Designing a minibinder against a bacterial HTH cro/C1-type domain-containing protein

The target was a bacterial HTH cro/C1-type domain-containing protein, modelled with this sequence: MKSLPNIHPGEVLLEEFIVPLGISQNALARATGVPPRRINEIVLGKRSVTADTAVRLAAALGTSERFWLGLQADYDLEEAHRALGPAVDRIARIAA

The starting design was an 89-residue minibinder: DDLDEEVDAVAELLDALAESDDEAIRRLAFTIFEVAVPYFAARFDGASPETQAKIQALVREGLRARKRLRKTGGKSTAEELKRYVYGDR

Backbone model:
């Protein structure tokens, strides 16, 4: 079974916003009021998009806040499923 | 849901164009993708949860496809994609 690559929200930020807009990571950091290292770590997939960052990106880029949080949630869920694999199917439902 | 229909139409168009043997047509597909992502991102909150899931899937799958093409070095990508789709020759 061949797994597809997991797509971090930072890749979306870089490829679909930063690059096409022709802006630098430092310019985005200034616009959002965050340290440049935060933007760089997100772009490299080393840092999650938090709610604080999602609000700031949405304001600067003209997107919804939930767009970013949804991408992060999908990434995190896929990582969790990869780590658990078939073990998740063995978790018994708690009787209600 | 108007956005749901737009997402479906864009996804269907991109699937059709990305399968083309013609590099120019595949580039057109990714140009459409680049325009579509900010468009849907701006309108995301107005969509139903089902449509939101479709938008997220469209974005993630489009990046997977583009990542695959960049990994193969651009113009030689068409030949590698053909071999993948139609078998090794």
């Amino acid at each position: 079974m061949k797994s597809l690559p997991n797509i971090h929200p930072g890749e979306v930020l870089l490829e679909e916003f930063i690059v096409p807009l022709g802006i630098s990571q430092n310019a985005l950091a200034r616009a959002t009021g965050v340290p440049p290292r935060r933007i760089n770590e997100i772009v490299l997939g080393k840092r999650s998009v938090t709610a604080d960052t999602a609000v700031r990106l949405a304001a600067a880029l003209g997107t919804s806040e939930r767009f970013w949080l949804g991408l992060q949630a999908d990434y995190d869920l896929e990582e969790a499923h990869r780590a658990l694999g078939p073990a998740v199917d063995r978790i018994a439902r708690i009787a209600a | 849901d108007d956005l749901d229909e737009e997402v479906d139409a864009v996804a269907e168009l991109l699937d059709a164009l990305a399968e083309s043997d013609d590099e120019a047509i595949r580039r057109l597909a990714f140009t459409i993708f680049e325009v579509a992502v900010p468009y849907f991102a701006a309108r995301f909150d107005g969509a139903s949860p089902e449509t939101q899931a479709k938008i997220q899937a469209l974005v993630r799958e489009g990046l997977r496809a583009r990542k695959r093409l960049r990994k193969t070095g651009g113009k030689s990508t068409a030949e590698e994609l053909k071999r993948y789709v139609y078998g090794d020759r």

All structures and effects on binding were predicted by a model, and none was measured.

Round 1. The starting design received Phe33Thr in helix 2 and Leu63Asp in helix 3. Phe33 had rested against target Glu16, and Leu63 against target Ile7, Glu11, Val12 and Glu16. Computed binding went down sharply, and the pair was dropped. Thr33 hydrogen-bonded to Glu16, while Asp63 kept the Ile7 contact but brought a negative charge near both glutamates. Repulsion and lost hydrophobic packing were plausible causes, although the two substitutions were not separated.

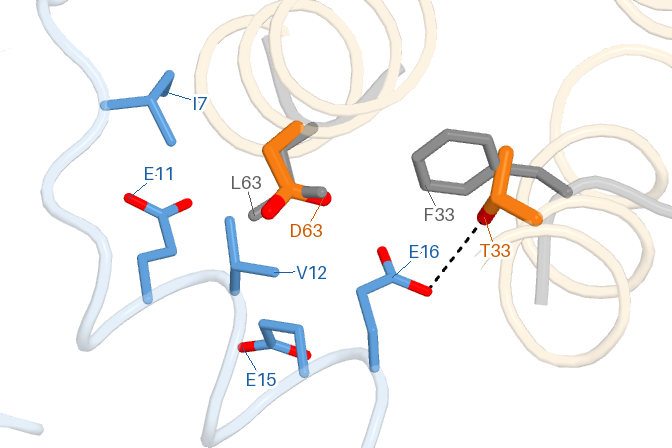
Phe33Thr and Leu63Asp near target Ile7, Glu11, Val12 and Glu16, with old side chains gray, new ones orange and target residues blue. In every panel, a dashed line is a polar contact in that particular model; a bond that most other predictions lack is treated as absent in the text.

Round 2. Asp45Gln replaced a helix 2 residue that had touched and hydrogen-bonded to target Ser64. By the model, the variant was less likely to bind, so Asp45 stayed. The glutamine only grazed target Ser64, Glu65 and Arg66, suggesting that the shorter, charged aspartate was better placed to accept the hydrogen bond.

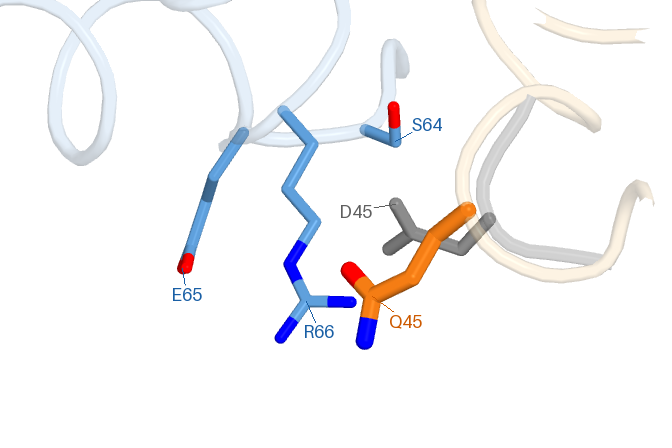
Asp45Gln beside target Ser64, Glu65 and Arg66.

Round 3. Pro38Gln changed a helix 2 residue that had lain against target Phe17. The substitution was computed to be favorable and entered the running best. Gln38 kept that contact and added a hydrogen bond to the backbone of target Glu16. The bond may have helped, but so may the removal of proline, which lacks the amide hydrogen needed for regular helical bonding.

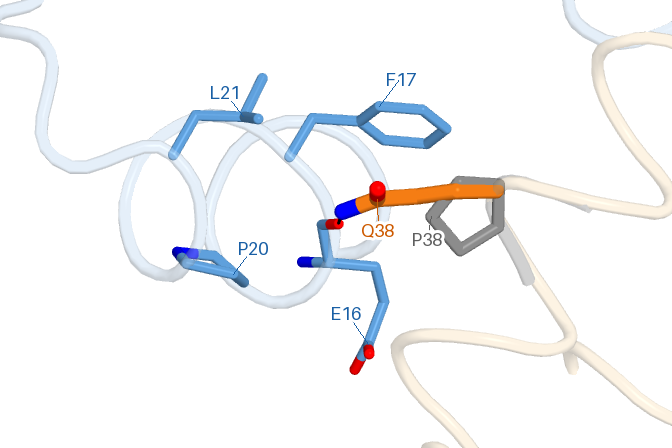
Pro38Gln with target Glu16, Phe17, Pro20 and Leu21.

Round 4. Glu34Thr in helix 2 was combined with Arg60Lys in helix 3. Glu34 had touched target Pro20 and sat near the like charge of target Glu16. Arg60 had contacted target Ile7 and Asp74, with a hydrogen bond to Asn6 and a salt bridge to Glu78. Computed binding went up, and both substitutions were carried forward. Thr34 still touched Pro20 and now hydrogen-bonded to Glu16. Lys60 kept Ile7, gave up Asn6 and Glu78, and formed a salt bridge with Asp74, while binder Gln56 lost contact with target Leu71. Relief of repulsion or the new charge pairing could have explained the gain, but neither substitution was tested alone.

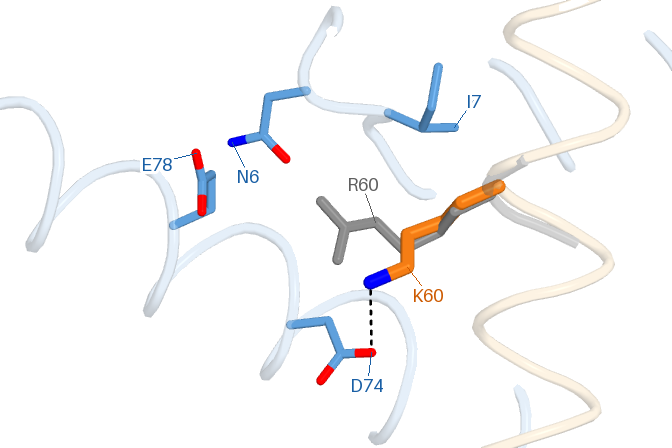
Arg60Lys among target Asn6, Ile7, Asp74 and Glu78.

Round 5. Arg70Lys altered a helix 3 residue that had formed a salt bridge with target Glu15. Computed binding was essentially unchanged, and the running best kept arginine. Lysine made the same bridge, so either positive side chain appeared adequate. Binder Asp45 gained a hydrogen bond to the backbone of target Arg66, and binder Tyr84 touched target Pro5, without evident benefit.

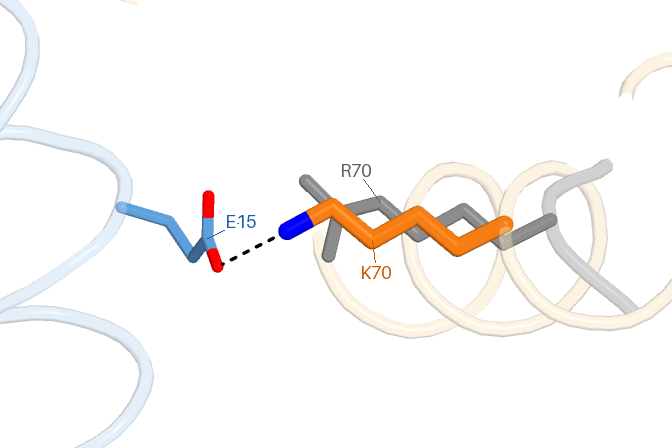
Arg70Lys opposite target Glu15.

Round 6. Ala41Val enlarged a helix 2 residue that had nestled against target Thr63 and Phe67, its backbone hydrogen-bonded to that of target Ser64. This was computed to be strongly unfavorable and was discarded. Valine kept those contacts and also reached target Phe17, but binder Val37 lost its packing against target Glu16 and Phe17, as did binder Thr34 against Glu16. The branched side chain probably wedged the neighboring part of the helix away from the target.

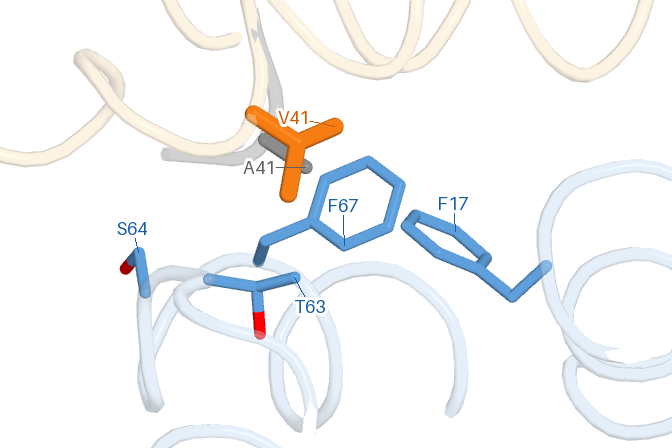
Ala41Val with target Phe17, Thr63, Ser64 and Phe67.

Round 7. Gln56Asn shortened a helix 3 side chain that had touched target Gly70 and hydrogen-bonded to its backbone. The model found the variant about as likely to bind as the running best, and Gln56 remained. Asparagine bonded to target Asp74 instead, apparently trading one polar contact for another of similar worth.

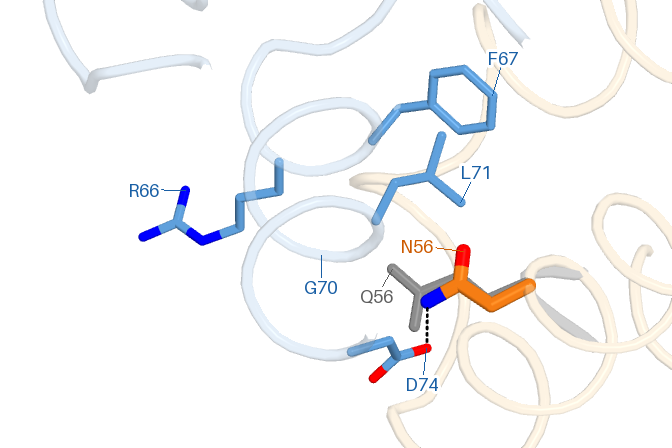
Gln56Asn near target Gly70, Leu71 and Asp74.

Round 8. Phe33Asn removed the helix 2 aromatic ring that had leaned on target Glu16. Computed binding went down, and phenylalanine was retained. Asn33 scarcely reached Glu16. Elsewhere, binder Lys67 lost target Pro5, although binder Asp45 and Gln56 gained contacts with target Arg66 and Leu71, respectively. A small amide probably could not cover the glutamate's methylene groups as a broad ring did.

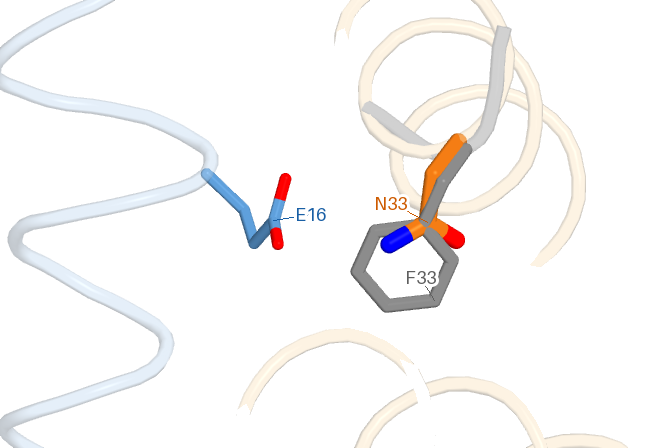
Phe33Asn beside target Glu16.

Round 9. Thr34Asn and Val37Arg were made together in helix 2. Thr34 had hydrogen-bonded to target Glu16 and touched target Pro20, while Val37 had sat against target Glu16 and Phe17. By the model, this design was far less likely to bind, and it was set aside. The binder could not be placed reliably on the target, so no new contacts could be read. A long, charged arginine may have fitted poorly beside Phe17, but the fault could not be assigned to either substitution.

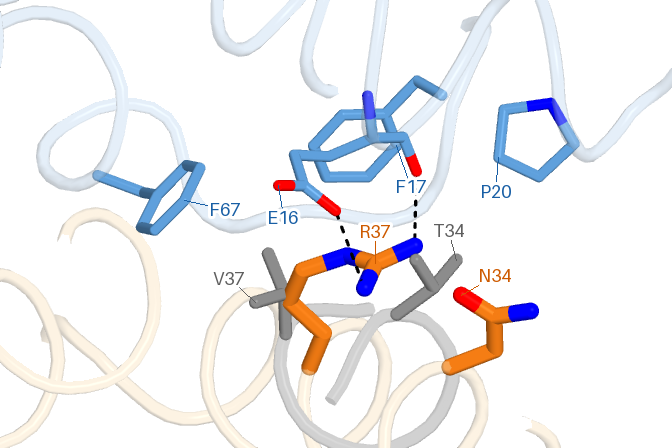
Thr34Asn and Val37Arg with target Glu16, Phe17, Pro20 and Phe67.

Round 10. Gln56Arg replaced the helix 3 glutamine that had hydrogen-bonded to the backbone of target Gly70. The model rated the result more likely to bind, and it became the running best. Arg56 lay along target Gly70, Leu71 and Asp74, forming a salt bridge with the aspartate. Contacts around target Ser64 also shifted, with binder Phe44 gaining and binder Ala41 and Asp45 losing some. Since neutral asparagine had reached Asp74 without benefit, arginine's charge and longer packing surface were the likely advantages.

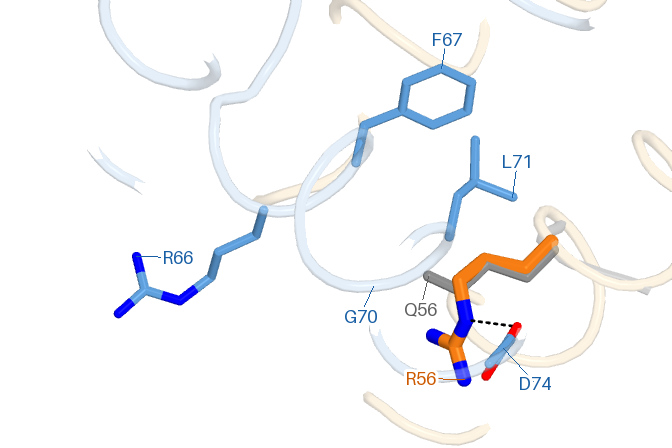
Gln56Arg near target Gly70, Leu71 and Asp74.

Round 11. Leu63Ile reshaped the helix 3 side chain that had contacted target Ile7, Glu11, Val12, Glu15 and Glu16. The substitution was computed to be roughly neutral and was not adopted. Isoleucine touched the same residues, while binder Lys60 gained target Leu71 and binder Lys67 lost target Pro5. The site seemed to accept either branching pattern in a hydrophobic residue of this size.

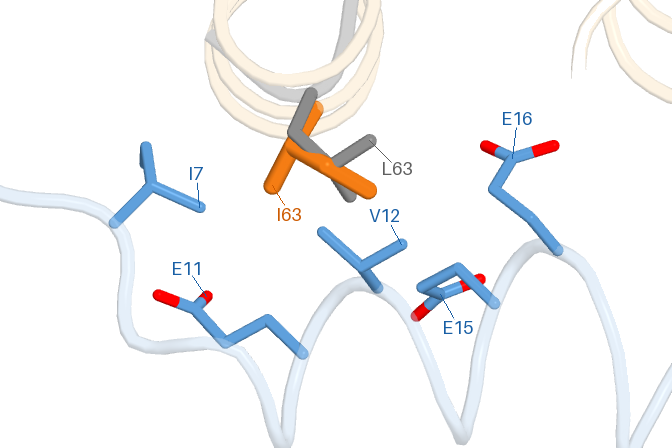
Leu63Ile among target Ile7, Glu11, Val12, Glu15 and Glu16.

Round 12. Val59Tyr introduced an aromatic ring in helix 3, where valine had met target Val12 and Phe67. Computed binding went down steeply, leaving the running best as it was. Tyr59 kept Val12 but touched target Leu71 in place of Phe67, and packing against target Ser64 passed from binder Phe44 to binder Asp45. Tyrosine was probably too large, and perhaps too polar, for this hydrophobic spot.

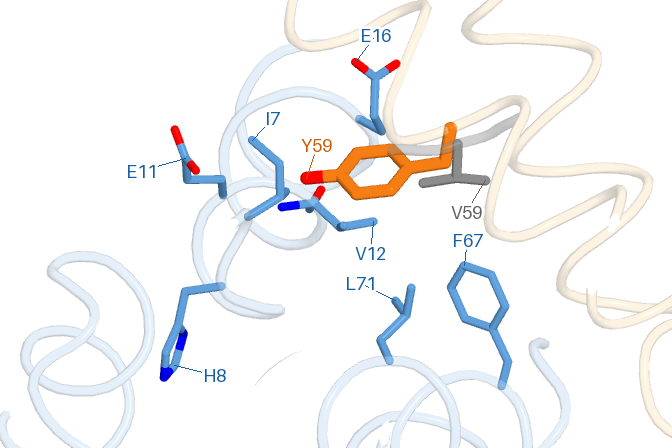
Val59Tyr with target residues including Val12, Phe67 and Leu71.

Round 13. Thr34Lys in helix 2 was paired with Lys67Met in helix 3. Thr34 had hydrogen-bonded to target Glu16 and touched target Pro20, while Lys67 had formed a salt bridge with target Glu11 and touched target Pro5. The pair was computed to be unfavorable and was not kept. Lys34 retained only Pro20, and Met67 rested against Glu11 with no charge to pair with it. Either lost polar interaction could have accounted for the decline.

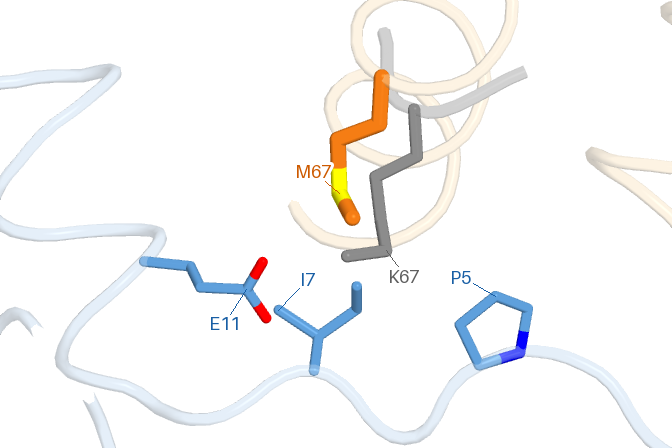
Lys67Met beside target Pro5, Ile7 and Glu11.

Round 14. Gln38Arg exchanged the helix 2 residue that had touched target Phe17 and bonded to the backbone of target Glu16. Computed binding held about level, so Gln38 stayed. Arginine lacked the hydrogen bond but lay against target Phe17 and Leu21. Either the added packing compensated, or the gain in round 3 had come mainly from removing proline.

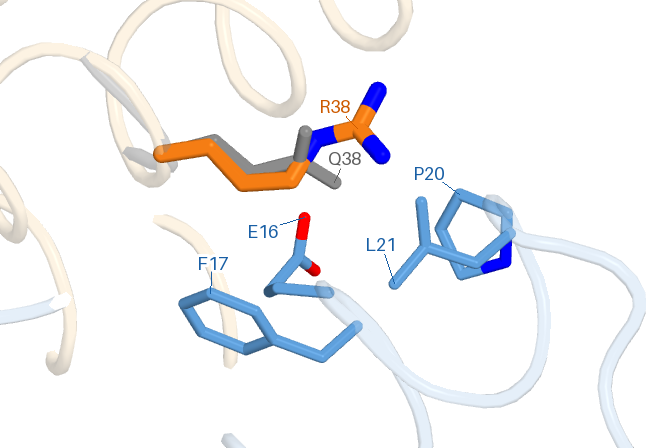
Gln38Arg with target Glu16, Phe17, Pro20 and Leu21.

Round 15. Ala41Tyr replaced the helix 2 alanine lying against target Thr63 and Phe67. The variant was much less likely to bind, by the model, and alanine was kept. Tyr41 touched both residues and target Phe17, but lost the backbone hydrogen bond to target Ser64. Binder Phe33 and Thr34 also lost their target contacts, although binder Arg56 and Lys60 gained some. As with valine, extra bulk seemed to prevent helix 2 from seating closely.

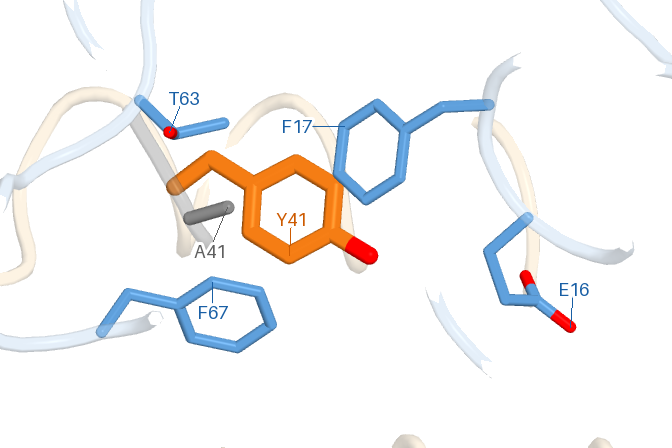
Ala41Tyr among target Glu16, Phe17, Thr63 and Phe67.

Round 16. Phe33Tyr added a hydroxyl to the helix 2 ring resting on target Glu16. Little changed in computed binding, and the running best retained phenylalanine. Tyrosine preserved the packing and hydrogen-bonded to Glu16, which binder Val37 no longer touched. Binder Ile55 and Lys67 picked up target Phe67 and Ile7, respectively. Taken with round 8, this suggested that the ring mattered more than a polar group.

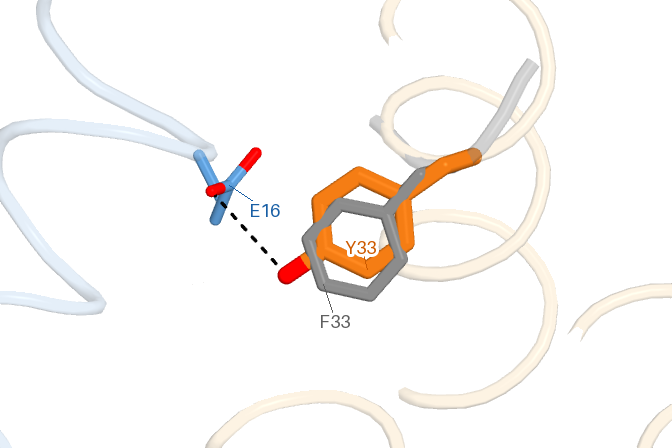
Phe33Tyr beside target Glu16.

Round 17. Arg70Lys was tried again, now with Arg56 in the binder, at the helix 3 position that had paired with target Glu15. It was computed to be about neutral, and Arg70 remained. Lysine again preserved the salt bridge, consistent with a site indifferent to which residue supplied the charge.

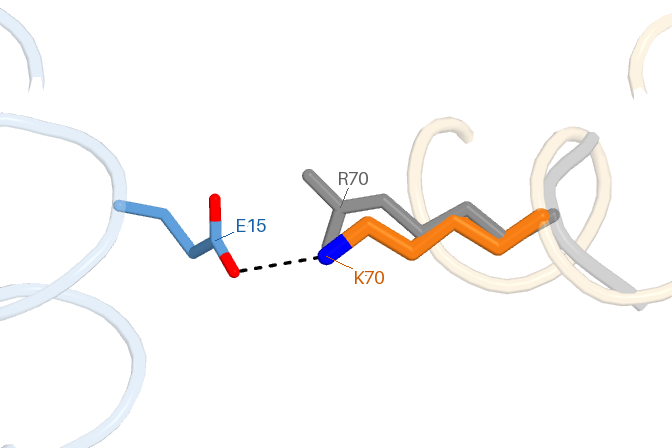
Arg70Lys with target Glu15.

The best design overall came from round 10 and carried Glu34Thr, Pro38Gln, Gln56Arg and Arg60Lys. By the model, it was far more likely to bind than the starting design, and its interface was predicted with confidence.

Its sequence was: DDLDEEVDAVAELLDALAESDDEAIRRLAFTIFTVAVQYFAARFDGASPETQAKIRALVKEGLRARKRLRKTGGKSTAEELKRYVYGDR

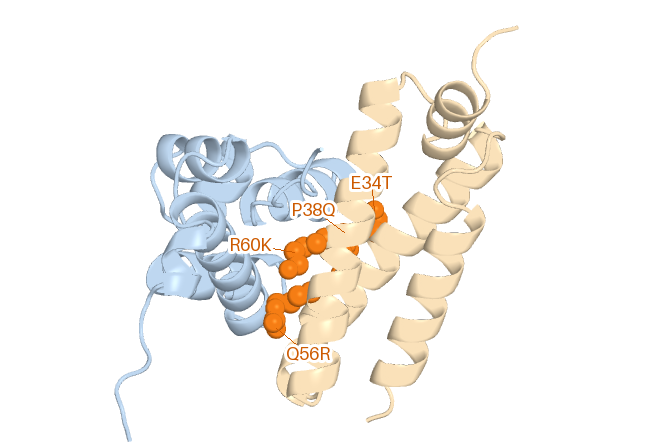
The whole final complex, with the target pale blue, the binder pale orange and the side chains that differ from the start as orange spheres.

The predictions favored a closely fitted hydrophobic center, with binder Val37, Ala41 and Phe44 of helix 2 and Val59 and Leu63 of helix 3 covering target Ile7, Val12, Phe17 and Phe67. Alanine suited binder position 41, valine suited 59, and either leucine or isoleucine served at 63. Elsewhere on helix 2, they favored an aromatic ring at 33, glutamine or arginine over proline at 38, and aspartate at 45 for its bond to target Ser64.

Around that center, the favored design met the target's acidic residues with positive or hydrogen-bonding side chains. Binder Arg56 and Lys60 paired with target Asp74, binder Arg66 and Thr34 with target Glu16, binder Lys67 with target Glu11, and arginine or lysine at binder position 70 with target Glu15. Of these, only Arg56 was isolated as a computed gain. The clearest things to avoid were added bulk at binder positions 41 and 59, followed by asparagine at 33 and glutamine at 45. Paired substitutions also cast suspicion on aspartate at 63, arginine at 37, an acid at 34, and loss of the polar contacts at 34 and 67.